Minibinder designs against the transcriptional regulator MraZ from Coxiella burnetii

Target sequence: MFRGLNPIAVDAKGRIAIPARYREPIESEADGILVVTIDTEERCLLIYTHPQWEQIEQKLENLPSYHPASRRIQRLLIGHATEVELDRSGRILIPPVLREYAGLGSMVMLVGQGKKFELWGKSQWETAREDWLAEELPKGDDLPPELRSLSL

Starting binder sequence: GLSPDESFDVEQRAVEEEFRREFIAWLREKIAMVKAMVREAKRRGKSREWIAHLERLLAKLQQMLRELKAQ

This is the structural model for those sequences.
Amino acid sequence: MFRGLNPIAVDAKGRIAIPARYREPIESEADGILVVTIDTEERCLLIYTHPQWEQIEQKLENLPSYHPASRRIQRLLIGHATEVELDRSGRILIPPVLREYAGLGSMVMLVGQGKKFELWGKSQWETAREDWLAEELPKGDDLPPELRSLSL
Amino acid sequence: GLSPDESFDVEQRAVEEEFRREFIAWLREKIAMVKAMVREAKRRGKSREWIAHLERLLAKLQQMLRELKAQ
């Protein structure tokens, strides 16, 4: 189970260090092999262990493909999927095409989500969390008086 | 001395810590804000469902803060 919010610097080659607490499970359960692909709903990347990706890929290949949107999603996810391997320093290289897709800069947020990770550029993640919070908060008359100017 | 990989790991931890501090500050601000919203909702007699929603939001923010501080 991968959990946690991990601010991480991206090096000049496009590598990120996987937090040490995740490395042993990835080595023991996946032989150090991860799969990076895109998220079609958000401008972020998804990272699976190789065994978990195989299960996702099987589910995607078995979907009824009579719906054009489902076929498009299948092609985008599978077509962008790239195997990456932990190096001896515990780093993975994020492919340039995927860094461009997600707008990754020099700082990223790696989010553990159970059996997968999300990888966000810092600015995109900050925007996404502000949007999430705005959707959860009251508006107008439901705000405390001292906070009403923040919502406008 | 440190290998090149070990030196980079040290530098990366410093950058991670700066980002972590920024996010902790943001979380503390939002936690205080949502706490005020919970108090105001209770004072105004808003529905139990709405108050529970705000309390769940507060719990999510507090969990994020705990996770960041545990690292």
């Amino acid at each position: 189970m991968f959990r946690g919010l991990n601010p991480i610097a991206v090096d000049a080659k496009g590598r990120i260090a996987i937090p040490a607490r995740y490395r042993e499970p990835i080595e023991s359960e996946a032989d150090g092999i991860l799969v990076v692909t895109i998220d079609t709903e958000e401008r972020c990347l998804l990272i699976y262990t190789h065994p978990q990706w195989e299960q996702i890929e099987q589910k995607l290949e078995n979907l009824p493909s009579y719906h054009p949107a489902s076929r498009r999603i299948q092609r985008l996810l599978i077509g962008h999927a790239t195997e990456v391997e932990l190096d001896r320093s515990g780093r993975i290289l994020i492919p340039p095409v995927l860094r461009e897709y997600a707008g990754l800069g020099s700082m990223v947020m790696l989010v553990g989500q159970g059996k997968k990770f999300e990888l966000w550029g810092k600015s995109q993640w900050e925007t996404a969390r502000e949007d999430w919070l705005a959707e959860e908060l009251p508006k107008g008359d439901d705000l405390p008086p001292e906070l009403r100017s923040l919502s406008l | 001395g440190l290998s090149p990989d070990e030196s980079f790991d040290v530098e990366q931890r410093a950058v991670e810590e700066e980002f972590r501090r920024e996010f902790i500050a943001w979380l503390r601000e939002k936690i205080a804000m949502v706490k005020a919203m919970v108090r105001e909702a209770k004072r105004r007699g808003k529905s139990r469902e709405w108050i529970a929603h705000l309390e769940r939001l507060l719990a999510k923010l507090q969990q994020m803060l705990r996770e960041l501080k545990a690292q």

All structures and all verdicts on binding below were computed, not measured.

1. W26->R was tried on the starting binder, the first parent sequence, and predicted binding was sharply down. In the binder's first helix, W26 had lain against the target's R129, E130 and L133 and hydrogen-bonded to E130. With arginine, no reliable complex emerged. Arginine could in principle pair with E130, but it probably made a poor substitute for the broad ring and brought a positive charge near R129.

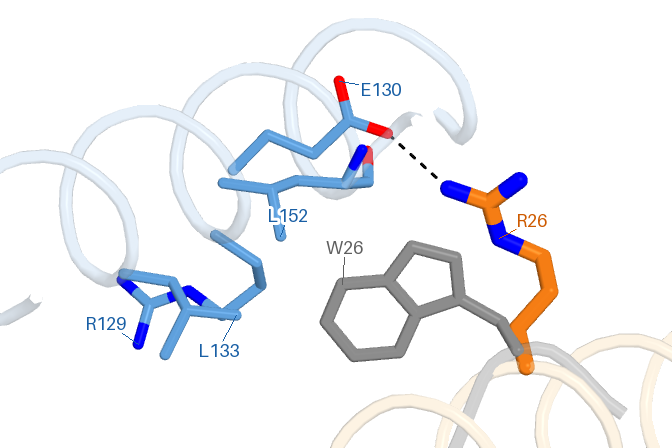
W26->R is shown near the target's R129, E130 and L133, with the old side chain gray, the new one orange and target residues blue. In every panel, a dashed line is a polar contact in that particular model; some don't hold up in repeat predictions, and the text doesn't count them.

2. F8->H with W26->H likely made a much looser binder than the parent sequence. F8, early in the first helix, had touched the target's D11, and the variant could not be placed on the target with any certainty. Both swaps put a smaller, more polar ring in place of a hydrophobic one, and their effects could not be separated.

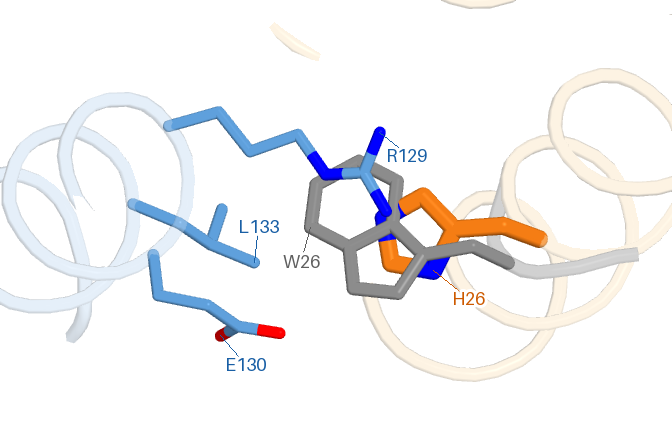
W26->H is overlaid on the earlier design's pose beside the target's R129, E130 and L133.

3. The variant with F19->I and R20->L was predicted to be far weaker than the parent sequence. In the first helix, F19 had sat among the target's P7, M107, M109 and K122, while R20 had touched P7. No dependable binding mode remained. A branched isoleucine may have covered this largely hydrophobic patch less well than a flat ring, though the loss of R20 could also have mattered.

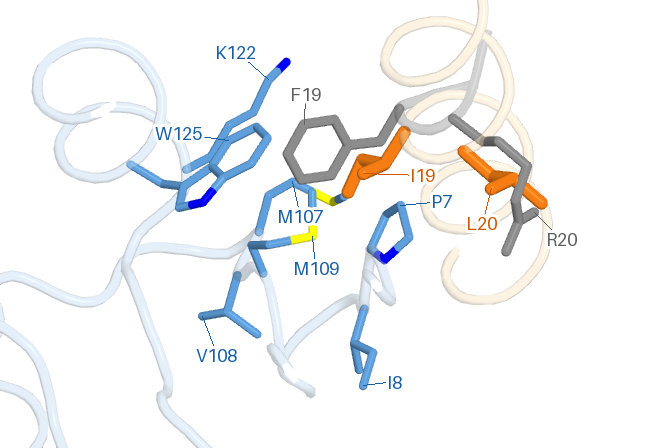
F19->I and R20->L are overlaid on the earlier design's pose near the target's P7, M107, M109 and K122.

4. For E16->V with F19->W, the computed call was that binding was up. V16 kept the glutamate's contacts with the target's P7 and I8 and added A9 and M107. W19 held the phenylalanine's site, reached V108 and hydrogen-bonded to the target's E126. Fuller nonpolar coverage of these strands plausibly outweighed two losses, the hydrogen bond from the binder's Q12 to A9 and the salt bridge from its E22 to K122. Neither swap could be credited alone, and both entered the parent sequence.

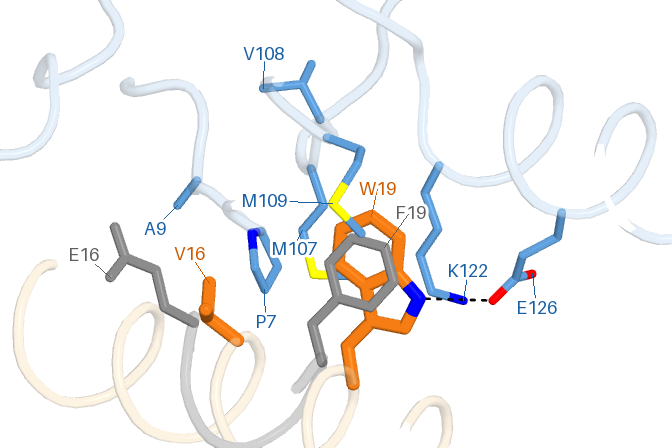
E16->V and F19->W are shown with the target's P7, A9, M107, V108, M109 and E126.

5. W19->D was expected to loosen binding greatly relative to the new parent sequence. The tryptophan had covered the target's P7, M107, V108, M109 and K122, and with aspartate no credible pose was found. A short, charged side chain presumably left that surface uncovered and put a negative charge near the target's E126.

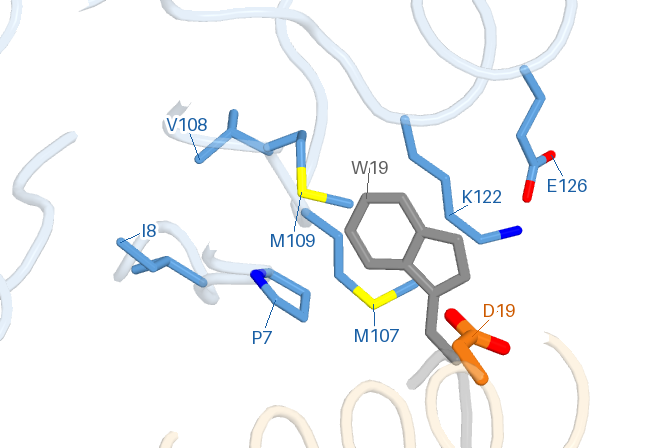
W19->D is overlaid on the earlier design's pose among the target's P7, M107, M109, K122 and E126.

6. The W26->T variant was modelled as a weaker binder than the parent sequence. Threonine made no consistent contact with the target, giving up R129, E130 and L133, and the binder's F23 lost touch with L5 and R129. New contacts elsewhere, such as binder L54 with target P138, did not compensate. Threonine seemed too short to bridge to the target's helix.

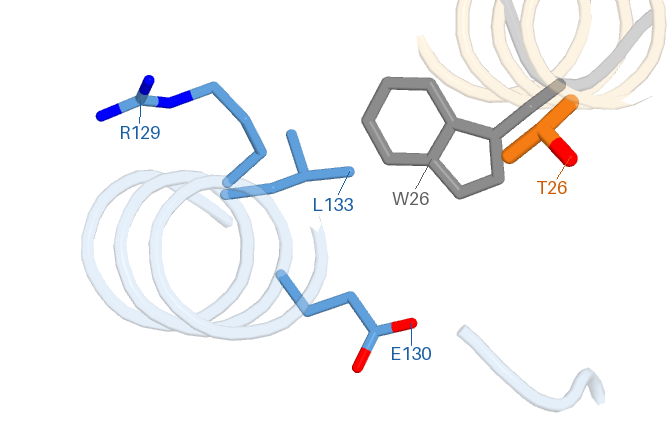
W26->T is shown opposite the target's R129, E130 and L133.

7. With F23->E, predicted binding rose. F23, in the first helix, had rested on the target's L5, M109, W125 and R129. Glutamate gave up L5 but kept the others, adding a hydrogen bond to W125 and a salt bridge to R129. The site looked hydrophobic, yet its indole NH and positive charge offered partners for a carboxylate, which probably explained the gain. E23 was carried forward in the parent sequence.

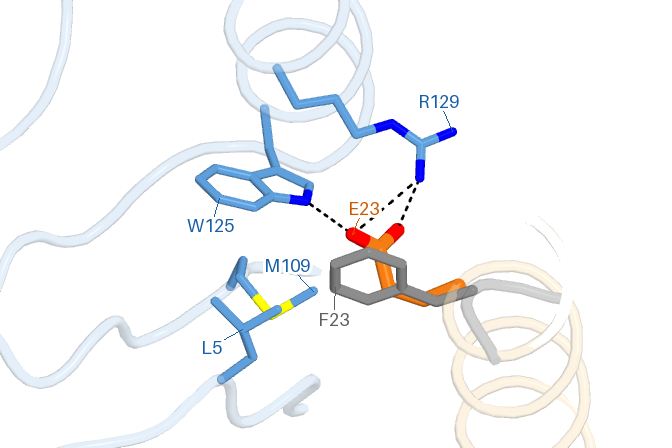
F23->E is shown with the target's L5, M109, W125 and R129.

8. E23->Y with K30->V likely left the binder much looser than the parent sequence. Tyrosine kept the contacts with the target's M109, W125 and R129, including the hydrogen bond to W125, but could not form the salt bridge. Farther along the helix, V30 touched the target's L133 as lysine had. The binder's W26 also lost its hold on E130. Losing these polar links may have hurt, but the blame could not be assigned to either swap.

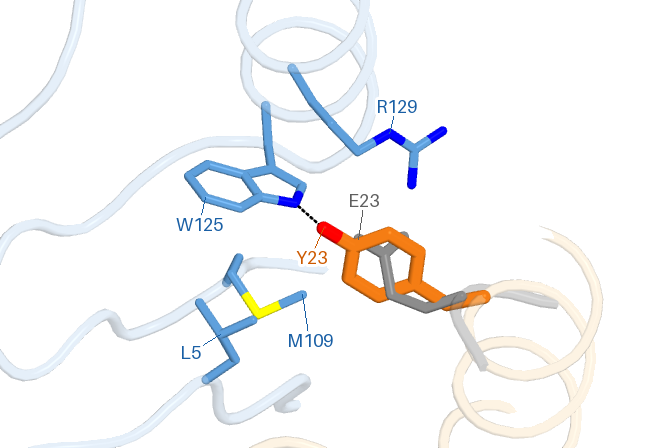
E23->Y is shown with the target's L5, M109, W125 and R129.

9. The variant carrying R44->K and K46->I was no different from the parent sequence in predicted binding. R44, at the end of the first helix, had hydrogen-bonded to the backbone of the target's D141 while lying near the positive R148, whereas K44 touched E146. In the binder's loop, I46 traded a salt bridge with the target's D142 for contacts with P144, E146 and L147. The target's tail appeared to accept either arrangement, and the swaps were not kept.

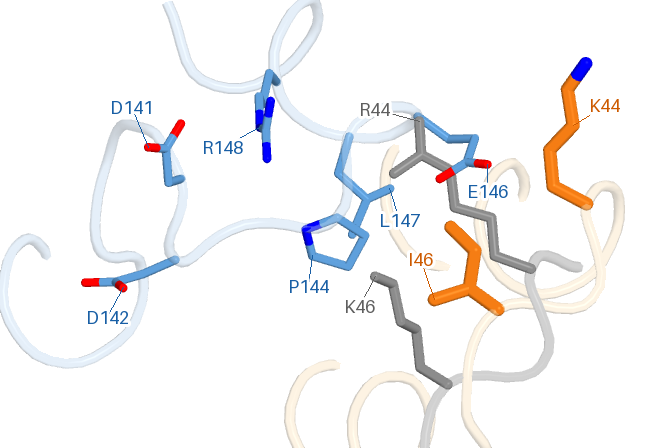
R44->K and K46->I are shown near the target's D141, D142, P144, E146, L147 and R148.

10. For W26->H with M37->S, the prediction was that binding was down. Histidine hydrogen-bonded to the target's R129 and E130 and still touched L133. S37, later in the first helix, met only the target's P138, where methionine had reached L137, D142 and L143. The binder's E23 also lost its close fit against M109 and R129. Although the swaps were confounded, the result suggested, with the earlier swaps at 26, that hydrogen bonding could not replace the tryptophan's broad surface.

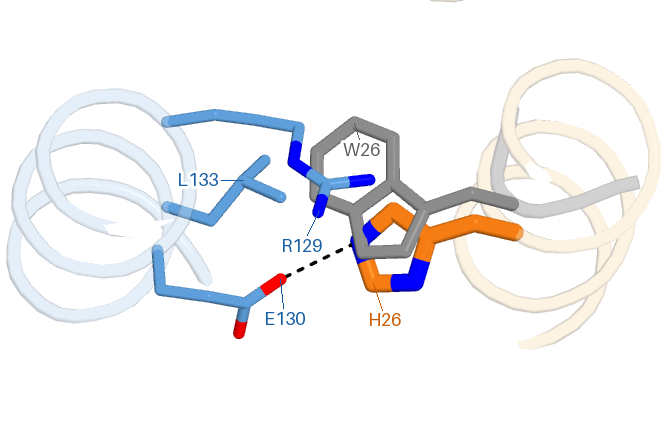
W26->H is shown with the target's R129, E130 and L133.

11. E22->D was expected to make the binder neither tighter nor looser than the parent sequence. E22, in the first helix, had sat near the target's similarly negative E126, and the shorter aspartate had no lasting partner on the target. Any relief from repulsion was apparently too small to matter, and E22 stayed.

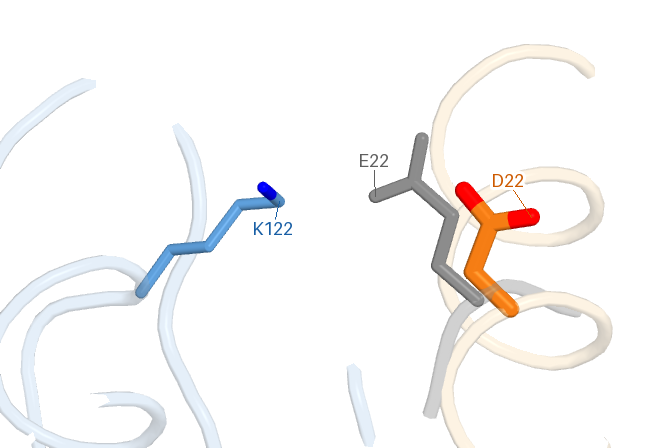
E22->D is shown near the target's K122.

12. The variant with W19->F and H53->Q matched the parent sequence in modelled binding. Phenylalanine lost the target's V108 and the hydrogen bond to E126, but kept the rest of the site and touched W125. In the second helix, Q53 gave up the histidine's hydrogen bonds to the target's E136 and leaned on P138. Unless the swaps offset each other, none of those hydrogen bonds was essential. The parent sequence was retained.

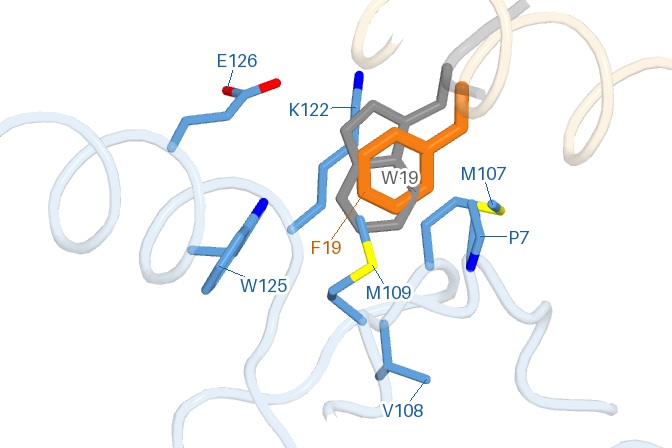
W19->F is shown among the target's P7, M107, V108, M109, K122, W125 and E126.

13. K46->R with L57->V brought predicted binding up. R46 kept the loop's salt bridge with the target's D142. In the second helix, V57 still touched the target's W132 and E136 but no longer L133 or L137. The binder's V34 and M37 gained L137 and P138 respectively, while its E23 fitted less closely against M109 and W125. The smaller valine may have let the helices settle differently, but the contacts did not clearly explain the gain or show which swap produced it. Both joined the parent sequence.

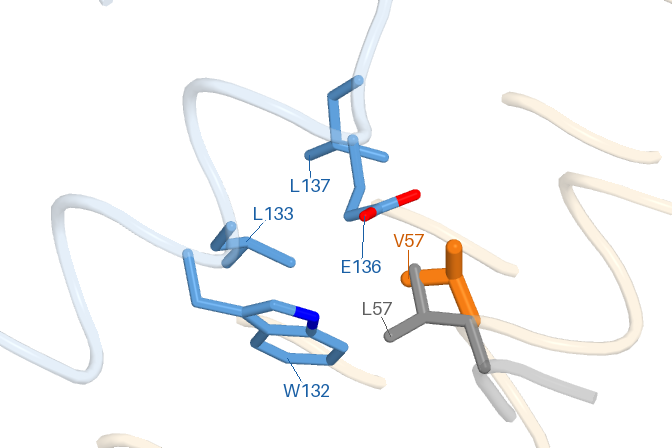
L57->V is shown with the target's W132, L133, E136 and L137.

14. V16->F with L61->A likely made a far looser binder than the updated parent sequence. Valine had fitted against the target's P7, I8, A9 and M107, but phenylalanine only grazed P7, I8 and M107. In the second helix, alanine kept just a trace of the leucine's contact with the target's W132. The ring may have been too bulky for its site, the alanine too small for its own, or both.

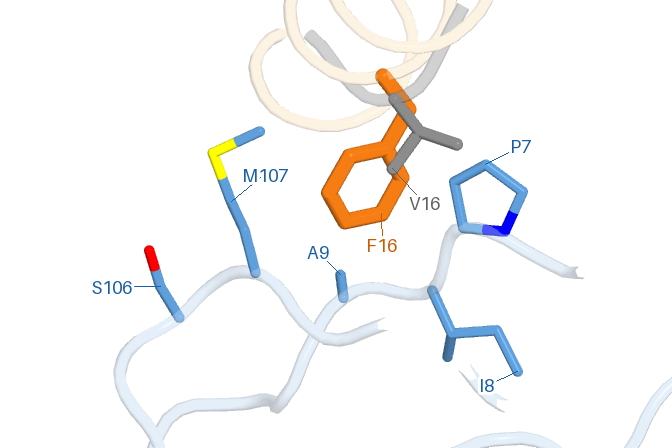
V16->F is shown near the target's P7, I8, A9 and M107.

15. The W50->Y variant was predicted to bind about as well as the parent sequence. Early in the second helix, tyrosine preserved the contact with the target's P138 and added a hydrogen bond to D142. The binder's R44 also paired with D142, while its H53 fitted less closely against E136. Either ring seemed able to cover the proline, and the extra polar contacts, probably exposed to water, brought no clear benefit. W50 stayed.

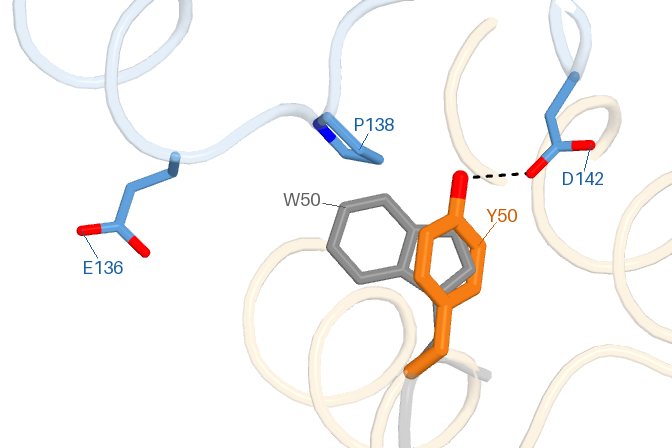
W50->Y is shown with the target's E136, P138 and D142.

16. For L68->V, the computed call was that binding was flat. Near the end of the second helix, leucine had touched the target's L5 and P7, and valine reached only L5. The binder's E23 regained its fit against M109 and W125. A smaller hydrophobic side chain appeared adequate here, but it was not adopted.

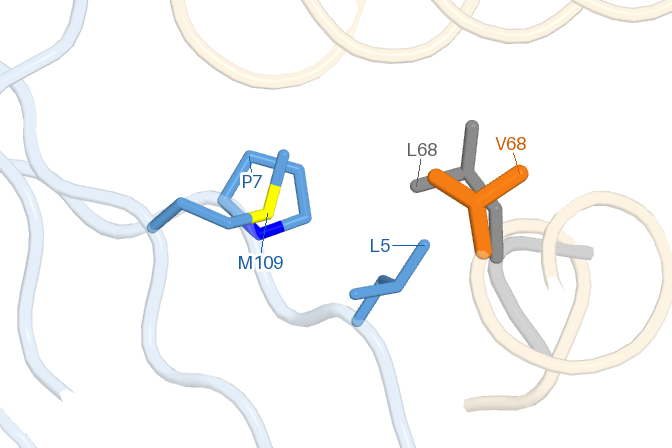
L68->V is shown near the target's L5, P7 and M109.

17. M37->V with E40->W likely left binding neither tighter nor looser than in the parent sequence. V37 kept the target's P138 and exchanged L137 and L143 for P144. A turn farther along the first helix, E40 had only brushed the target's tail, whereas tryptophan lay along D142 through P145 and hydrogen-bonded to the backbone of D141 and L143. Holding this possibly flexible loop may have cost as much as it returned, or the swaps may have cancelled. Neither was kept.

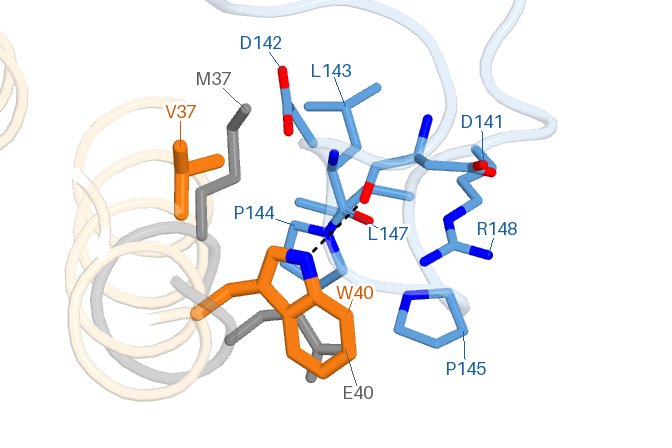
M37->V and E40->W are shown with the target's D141, D142, L143, P144 and P145.

18. The variant with M37->F and L68->I was comparable to the parent sequence in predicted binding. F37 retained the target's L137, P138 and L143 and extended to P144 and L147. I68 added the target's M109 to L5 and P7, and the binder's E67 formed a backbone hydrogen bond with L5. Both sites seemed to accommodate other hydrophobic shapes, although the contacts did not explain why wider coverage gave no gain. The parent sequence stood.

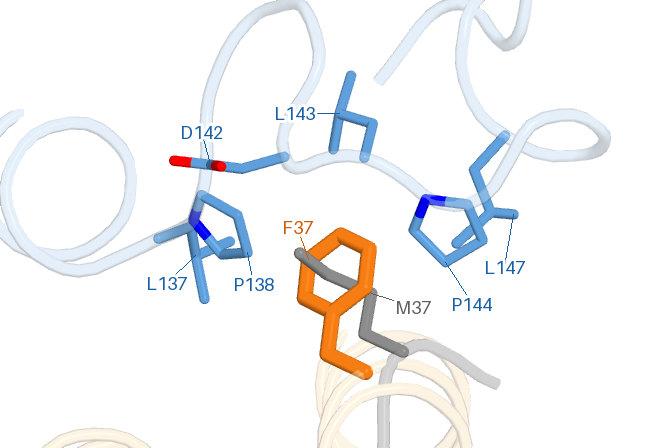
M37->F is shown with the target's L137, P138, L143, P144 and L147.

19. With W19->F and L68->V together, predicted binding was essentially unchanged. F19 again lost the target's V108 and E126 while keeping P7, M107, M109 and K122, and V68 touched both L5 and P7. The binder's E22 recovered its salt bridge with K122. Since L68->V alone had been neutral, phenylalanine looked about as good as tryptophan at 19, hinting that E16->V had contributed to the gain in design 4. The swaps were not carried forward.

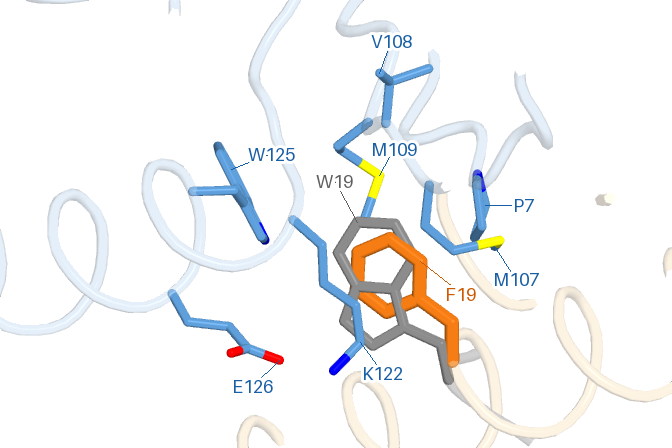
W19->F is shown among the target's P7, M107, V108, M109, K122, W125 and E126.

The best binder overall was design 13, which carried E16->V, F19->W, F23->E, K46->R and L57->V. It was predicted to bind far better than the starting binder, with a confidently modelled interface.

Final binder sequence: GLSPDESFDVEQRAVVEEWRREEIAWLREKIAMVKAMVREAKRRGRSREWIAHLERVLAKLQQMLRELKAQ

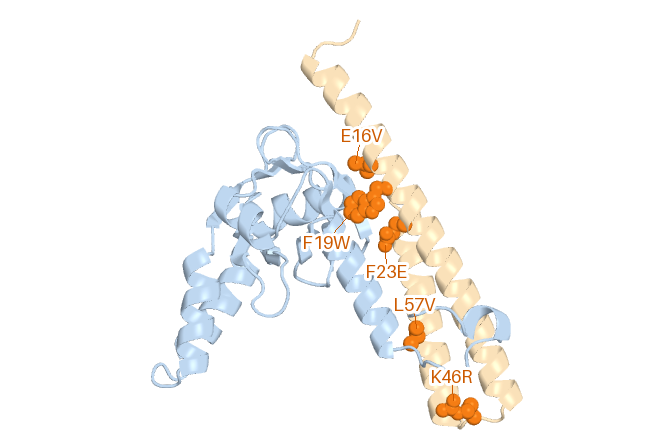
The whole final complex is shown with the target pale blue, the binder pale orange and the side chains that differ from the start as orange spheres.

The predictions favored a binder whose first helix carried the main anchors. These were an aromatic ring, tryptophan or phenylalanine, at 19 over the target's P7, M107 and M109; glutamate at 23, paired with the target's W125 and R129; and tryptophan at 26 against the target's R129, E130 and L133. On evidence from paired swaps only, they also favored a compact hydrophobic residue at 16, valine at 57 and leucine at 61 beside the target's W132, and arginine at 46 facing its D142.

There was more latitude at the edges. Binder position 68 accepted leucine, valine or isoleucine, 50 accepted tryptophan or tyrosine, and 37 accepted methionine, valine or phenylalanine in the combinations tried. Adding contacts to the target's tail gave no predicted benefit by itself.

The predictions argued most clearly against aspartate at binder position 19 and against replacing W26, for which every substitute tried was part of a poorer design. Isoleucine at 19 with leucine at 20, tyrosine at 23 with valine at 30, and phenylalanine at 16 with alanine at 61 were each strongly disfavored as pairs.